A binder for this site on the nucleoid occlusion factor SlmA of Marinobacter nauticus faced a surface of mixed chemistry. Leucine, valine and phenylalanine side chains lay on helices among glutamates, arginines and glutamines, beside a largely polar N-terminal loop. Covering nonpolar groups is generally favourable, but it also strips water from their polar neighbours, which then need new partners.

The target sequence was: MTNQKPSRRESILQALVELLQSDPGARITTAGLAKTVGVTEAALYRHFPSKRKMFEALIEFAEEAVFSRCQVILQEQEDVRVRLQQLSHLVLVFAERNPGLCCVLTGDALMGEDESLRKRASQFFERLETQIRQALKEGEIRQGLRPRTTAARGADFVMVFVEGRIQRFVRSSFLRLPTSDFDEAWGLVSEAVWG

The variants descended from this 94-residue minibinder: MPESDWSEDEREVRALIEEFLDQPLFIASMNILHAAAKYAERRLGRRMAREINDAGWVYVVTGDLEKARRAFERALADPEFRRALARAERRRRQ

Computed backbone of the complex, before any changes:
């Protein structure tokens, strides 16, 4: 019990993310993935009945990792400005550590895949936006921190910043880091939201 | 304290932390961190679960295993760790 290996399921998902990172424009095949993992295609299908299910599992992993941490931030940070700074930073750090996963979340890796996957990926960002909007409303009600416009418009602006940083990361072949100059960039976002 | 003196809960927490630090695959490492935080929540309480999660996220944020190891060492040096272990041991005897 001293040296546990990752599960086959985890190894398959990690290989998929790494293939997307190494060749962001490539269409991933199940044959290519099986070769990378060192298993047969039949072995892949024992864990994932389709490529669609593999992509869904990656999105689910991102949701679990990010939003479980978001819940910790929400429980411990009473100042909504600090909360949103930490949430935004969290998402950008996670993206920076997971380039291939960003290709899935932005939809770039989903071209030619089941149409429902783009909607599924967008739900990650919709959920984040909802949490940000709710935090802005709570800050207004409980702390008197009124956004310059509305909670909805403020949340939209924060999401433009977050998604834009992730999109630029993907489109630059991972050269433009999402966290680049984060403190200064957040200062500008915060000023736009609250003044 | 030498490893031979550790309680079952202390052994498990430390083992999960080492598994996290030794895991090169990011997806697997995050699953280990989640398991460590859940074990700590169940056995040691929410404060220790938070501290363990926070320490693991030092690695996620920095990519620096030595900083993460030091963060875990700080979490385990929190006097609450000893108190939580003592509470868990008393519950076991009941």

All structures and binding effects described here, however reasonable, were computed and not measured.

In the first round, the binder swaps asparagine 31 to arginine and arginine 50 to asparagine were together predicted to strengthen binding greatly. On the binder's second helix, Asn31 had hydrogen bonded to target Glu10, whereas Arg31 formed a salt bridge with it and reached the backbone of target Asn3 and Lys5. On the third helix, Asn50 stayed against target Val72 and exchanged the arginine's salt bridge to Glu76 for a hydrogen bond to Gln75. Binder His34 also gained a hydrogen bond to target Ser68. The contributions of the swaps could not be separated, and both were carried forward.

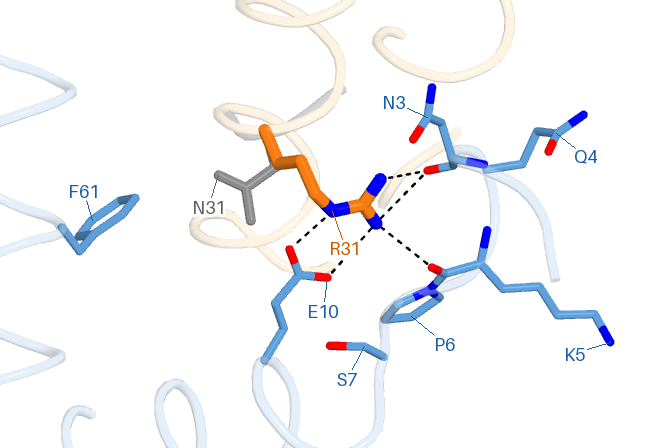
Binder asparagine 31 (old side chain, gray) to arginine (new, orange), with target residues including Asn3, Lys5 and Glu10 in blue. The close-ups each come from a single predicted structure, whose polar contacts are dashed; the text follows the consensus of the predictions, so the two can differ.

Changing glutamate 19 to aspartate and aspartate 54 to serine was predicted to strengthen binding further, and this variant became the best design so far. Asp54, on the third helix, had formed a salt bridge with target Arg69 but sat near the like charge of target Glu76. Neutral Ser54 held Arg69 through a hydrogen bond, plausibly keeping the partner while removing the repulsion. On the first helix, the shorter Asp19 still touched target Gln4 but lost the hydrogen bond to it, and its share in the result was unknown.

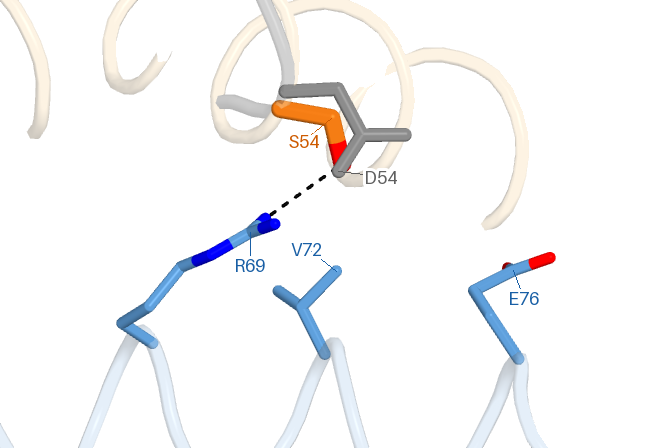
Binder aspartate 54 to serine, with target Arg69, Val72 and Glu76.

The third round combined leucine 25 to asparagine with phenylalanine 26 to tryptophan and left predicted binding about the same. Asn25, in the loop before the second helix, remained against target Pro6 and Gln14 and added a hydrogen bond to the Glu10 backbone. Trp26 kept contact with target Phe61 and hydrogen bonded to Asn98, but left Phe94. Polar gains may have offset lost nonpolar packing, and neither swap was kept.

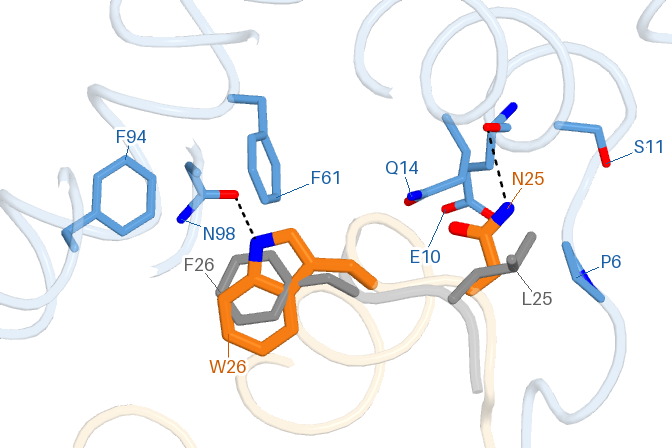
Binder leucine 25 to asparagine and phenylalanine 26 to tryptophan, with target Pro6, Gln14, Phe61, Phe94 and Asn98.

When leucine 25 to asparagine was paired with isoleucine 27 to tyrosine, binding was predicted to weaken, and the pair was dropped. Ile27, on the second helix, had nestled among target Glu10, Leu13, Gln14 and Phe61. Tyr27 extended to target Val17 and Leu58 as well but lost the backbone hydrogen bond to Gln14. Since Asn25 made the same contacts as in the preceding neutral round, the bulky ring was the likelier cause.

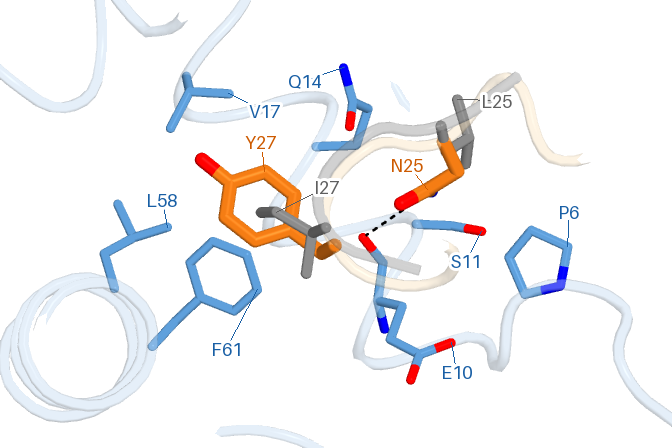
Binder leucine 25 to asparagine and isoleucine 27 to tyrosine, with target Glu10, Gln14, Val17, Leu58 and Phe61.

Asparagine 50 to tyrosine, made alone, was predicted to weaken binding slightly and was not retained. The ring lay against target Gln71, Val72 and Gln75, and hydrogen bonded to Gln71 in place of Gln75. Broader contact with this largely polar patch apparently did not make up for the fit of the small amide.

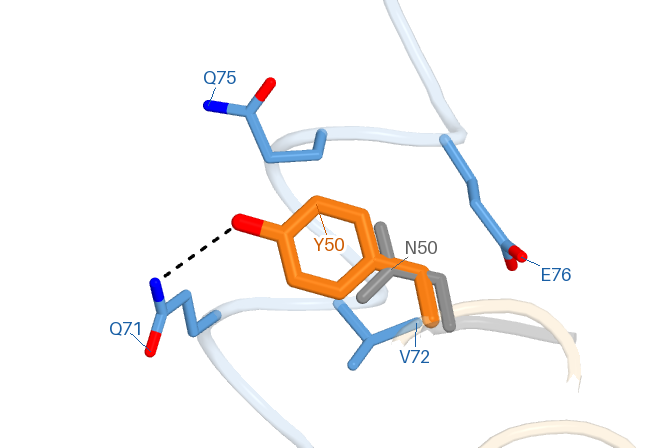
Binder asparagine 50 to tyrosine, with target Gln71, Val72, Gln75 and Glu76.

For leucine 25 to tryptophan with tryptophan 57 to isoleucine, the prediction was far weaker binding, and both were discarded. In the best design so far, Leu25 rested on target Pro6 and Gln14, while Trp57 on the third helix lay against target Arg69 and Leu90. The variant could not be placed reliably on the target, so its contacts were unknown. Loss of the broad indole surface, crowding at the loop, or both could have been responsible.

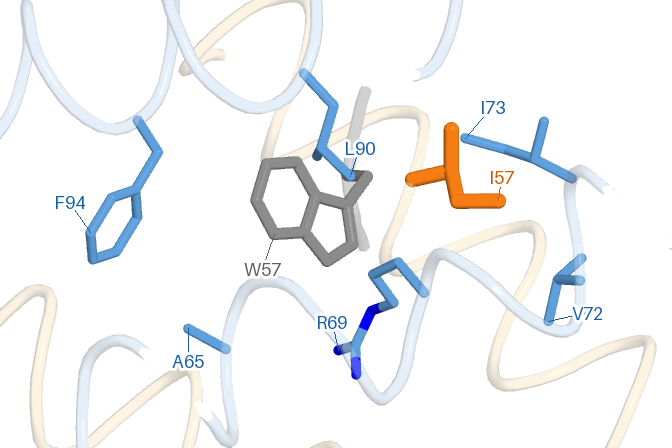
Binder tryptophan 57 to isoleucine, with target Arg69, Leu90 and Phe94.

The seventh round, asparagine 50 to histidine, was predicted to weaken binding, though with some doubt. His50 preserved the contact with target Val72 and the hydrogen bond to Gln75, and added a hydrogen bond to Glu76. These contacts did not explain a loss. Asn50 stayed in place.

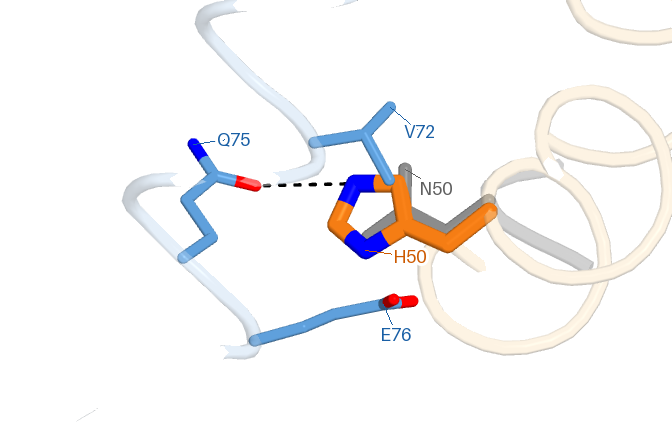
Binder asparagine 50 to histidine, with target Val72, Gln75 and Glu76.

Swapping aspartate 19 to asparagine and arginine 31 to glycine made no appreciable difference to predicted binding. Gly31 gave up the salt bridge with target Glu10 and the hydrogen bond to the Lys5 backbone, while Asn19 gained a hydrogen bond to target Gln4 and binder Ala28 settled against Glu10. Either these gains compensated, or Arg31 mattered less than its contacts suggested. The swaps were not adopted.

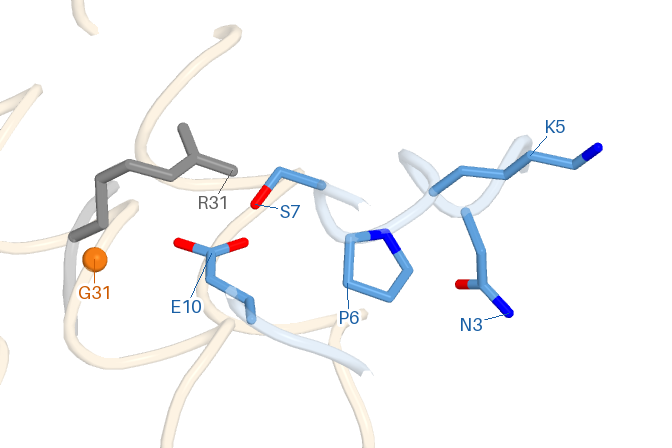
Binder arginine 31 to glycine, with target Asn3, Lys5 and Glu10.

With isoleucine 32 to histidine, binding was predicted to weaken, so the isoleucine remained. From the second helix, Ile32 had leaned on Asn3 in the target's N-terminal loop, whereas His32 only grazed target Gln4. Binder Asp19 also shifted from Gln4 to Asn3. A branched nonpolar side chain may have supported this loop better than the polar ring did.

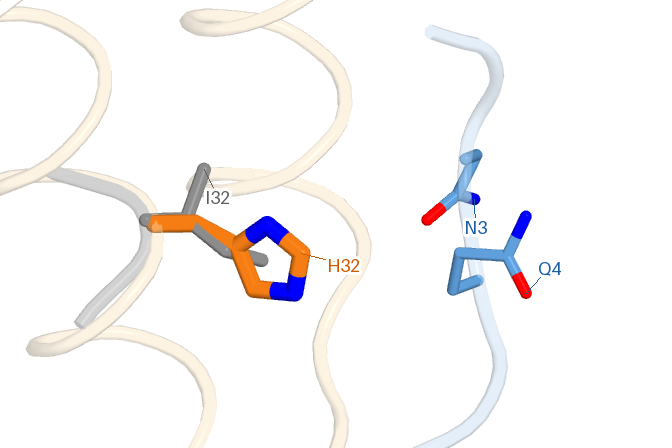
Binder isoleucine 32 to histidine, with target Asn3 and Gln4.

In the tenth round, phenylalanine 26 to serine and tryptophan 57 to tyrosine were predicted to weaken binding greatly, and neither was kept. No trustworthy model of the complex emerged. Phe26 had covered target Phe61, Phe94 and Asn98, a surface that serine is too small to span, and tyrosine offered target Arg69 and Leu90 a smaller ring than tryptophan had. Reduced nonpolar burial was a reasonable inference, although it could not be assigned to either swap.

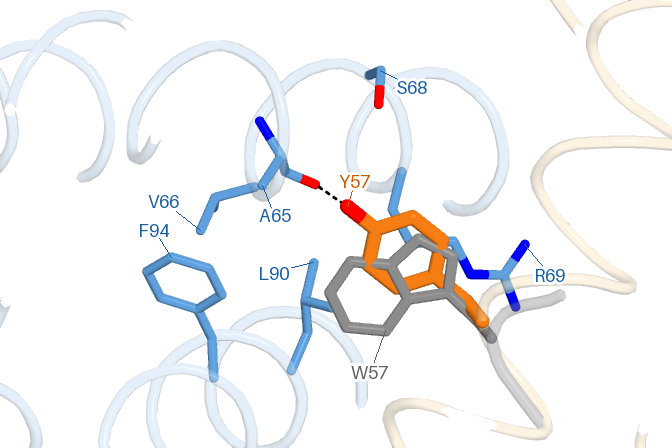
Binder tryptophan 57 to tyrosine, with target Ala65, Arg69, Leu90 and Phe94.

Isoleucine 32 to asparagine, together with glycine 63 to tyrosine, was predicted to weaken binding and was set aside. Asn32 scarcely reached target Asn3, and binder Gln23 lost its hydrogen bond to the backbone of target Gln4. Tyr63, in a binder loop, gained contact with target Arg97. The result agreed with a preference for isoleucine at position 32, but replacing a flexible loop glycine may have carried its own cost.

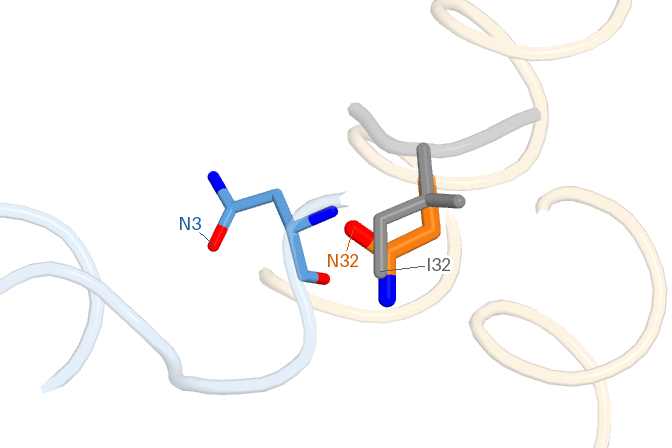
Binder isoleucine 32 to asparagine, with target Asn3.

After arginine 46 to histidine, predicted binding was essentially unchanged. Arg46, on the third helix, had only brushed target Gln75, whereas His46 lay against it and formed a hydrogen bond. Such a bond may do little more than replace one with water. The arginine was retained.

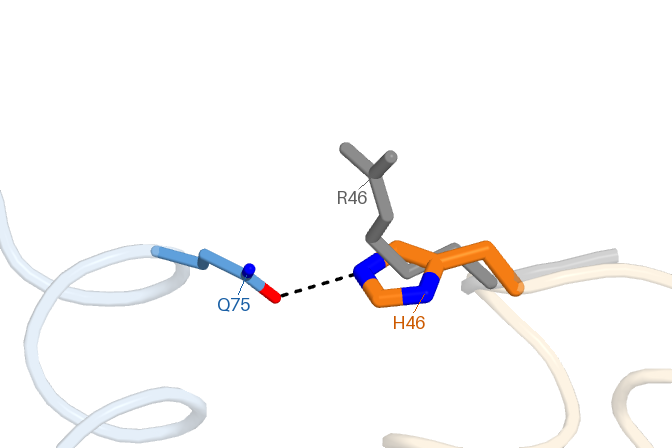
Binder arginine 46 to histidine, with target Gln75.

The thirteenth round joined aspartate 19 to glutamate with isoleucine 27 to phenylalanine, a pair predicted to weaken binding greatly and therefore dropped. Phe27 kept the backbone hydrogen bond to target Gln14 and reached Val17 and Leu58, but left Glu10. Farther away, binder Trp57 lost contact with target Leu90, suggesting that the ring altered how the binder was seated. Glu19 hydrogen bonded to the backbone of target Asn3 and Gln4, yet it reversed a swap from the second round and may also have contributed.

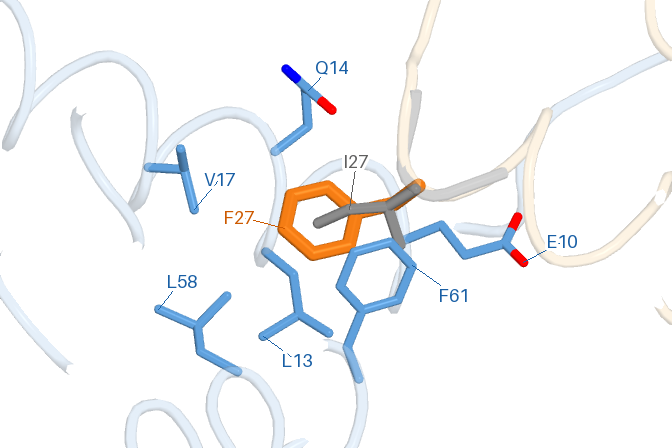
Binder isoleucine 27 to phenylalanine, with target Leu13, Gln14, Val17, Leu58 and Phe61.

Aspartate 19 to tyrosine and isoleucine 27 to methionine were jointly predicted to weaken binding, and neither was carried forward. Tyr19 touched target Gln4 as the aspartate had. Met27 gained target Leu58 and lost Glu10, while neighbouring binder Phe26 lost its backbone hydrogen bond to target Gln14 and its contact with Phe94. Every longer replacement for Ile27 had thus reached Leu58 in a variant predicted to bind more weakly. This suggested a space suited to compact isoleucine, although none was tested alone.

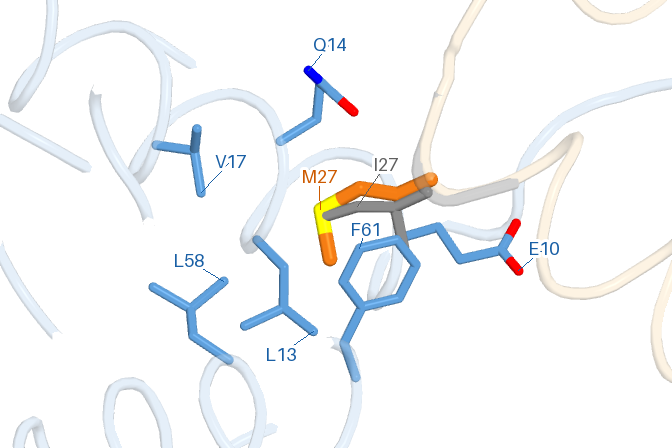
Binder isoleucine 27 to methionine, with target Glu10, Leu13, Gln14, Leu58 and Phe61.

Valine 61 to glutamate, made alone, was predicted to strengthen binding and entered the best design so far. On the third helix, Val61 had made only glancing contact with target His89 and Val93, whereas the longer Glu61 rested against Val93. Its methylene groups probably supplied that packing. The negative charge may also have suited the neighbourhood of target Arg97, though no salt bridge was seen.

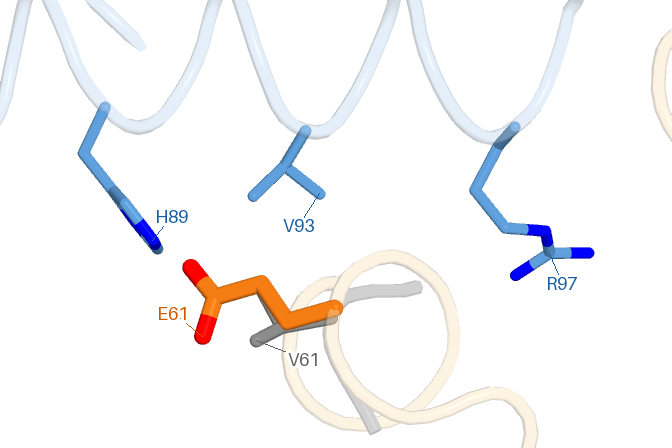
Binder valine 61 to glutamate, with target His89, Val93 and Arg97.

In the sixteenth round, aspartate 19 to glutamine and asparagine 53 to glutamate left predicted binding much as it was. Asn53, on the third helix, had hydrogen bonded to target Arg69 and touched Val72, while Glu53 bonded to Ser68 and the Arg69 backbone. Gln19 stayed on the target's N-terminal loop, and binder Val60 lost its backbone hydrogen bond to target Arg97. The exchanges appeared to balance, and neither swap was kept.

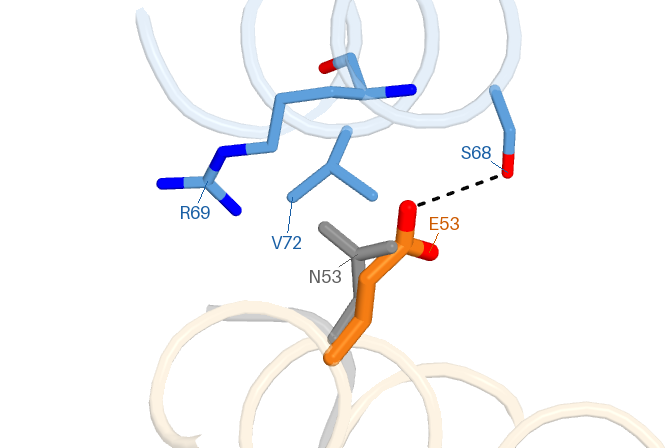
Binder asparagine 53 to glutamate, with target Ser68, Arg69 and Val72.

The best design overall was that of the fifteenth round, which differed from the start by Asp19, Arg31, Asn50, Ser54 and Glu61. Its interface was modelled with confidence, and it was predicted to bind far more strongly than the starting design.

Its sequence was: MPESDWSEDEREVRALIEDFLDQPLFIASMRILHAAAKYAERRLGRRMANEINSAGWVYVETGDLEKARRAFERALADPEFRRALARAERRRRQ

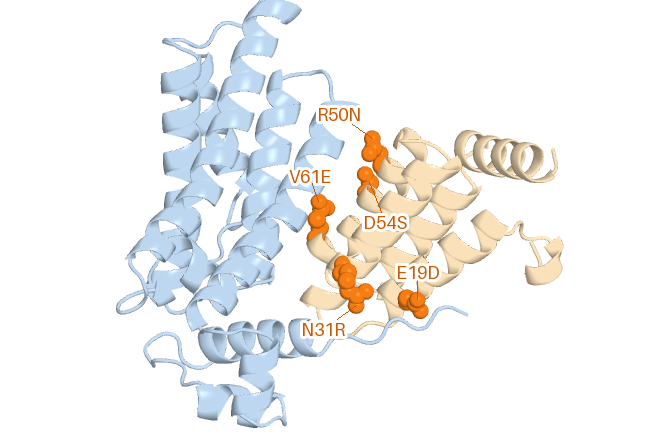
The whole final complex, with the target in pale blue, the binder in pale orange and side chains that differ from the start as orange spheres.

Taken together, the predictions favoured a binder with a closely fitted nonpolar centre. Binder Phe26 and Met30 covered target Phe61, the branched Ile27 fitted against target Leu13 and Gln14, and the broad ring of Trp57 spanned target Arg69, Leu90 and Phe94. Backbone hydrogen bonds to target Gln14 and Arg97 accompanied this packing. Longer side chains at binder position 27 and smaller ones at 26 or 57 appeared best avoided, although that evidence came from paired swaps, and polar replacements for Ile32 were also disfavoured.

Around this centre, the predictions favoured small, neutral hydrogen-bonding residues at binder positions 50 and 54, facing target Gln75 and Arg69 without placing a negative charge beside Glu76, and glutamate at position 61 against target Val93. Arginine at binder position 31 complemented target Glu10 but was not shown to be essential. Rings at binder positions 46 and 50 added contacts without strengthening predicted binding, so a larger contact area was not in itself a reason to prefer a side chain.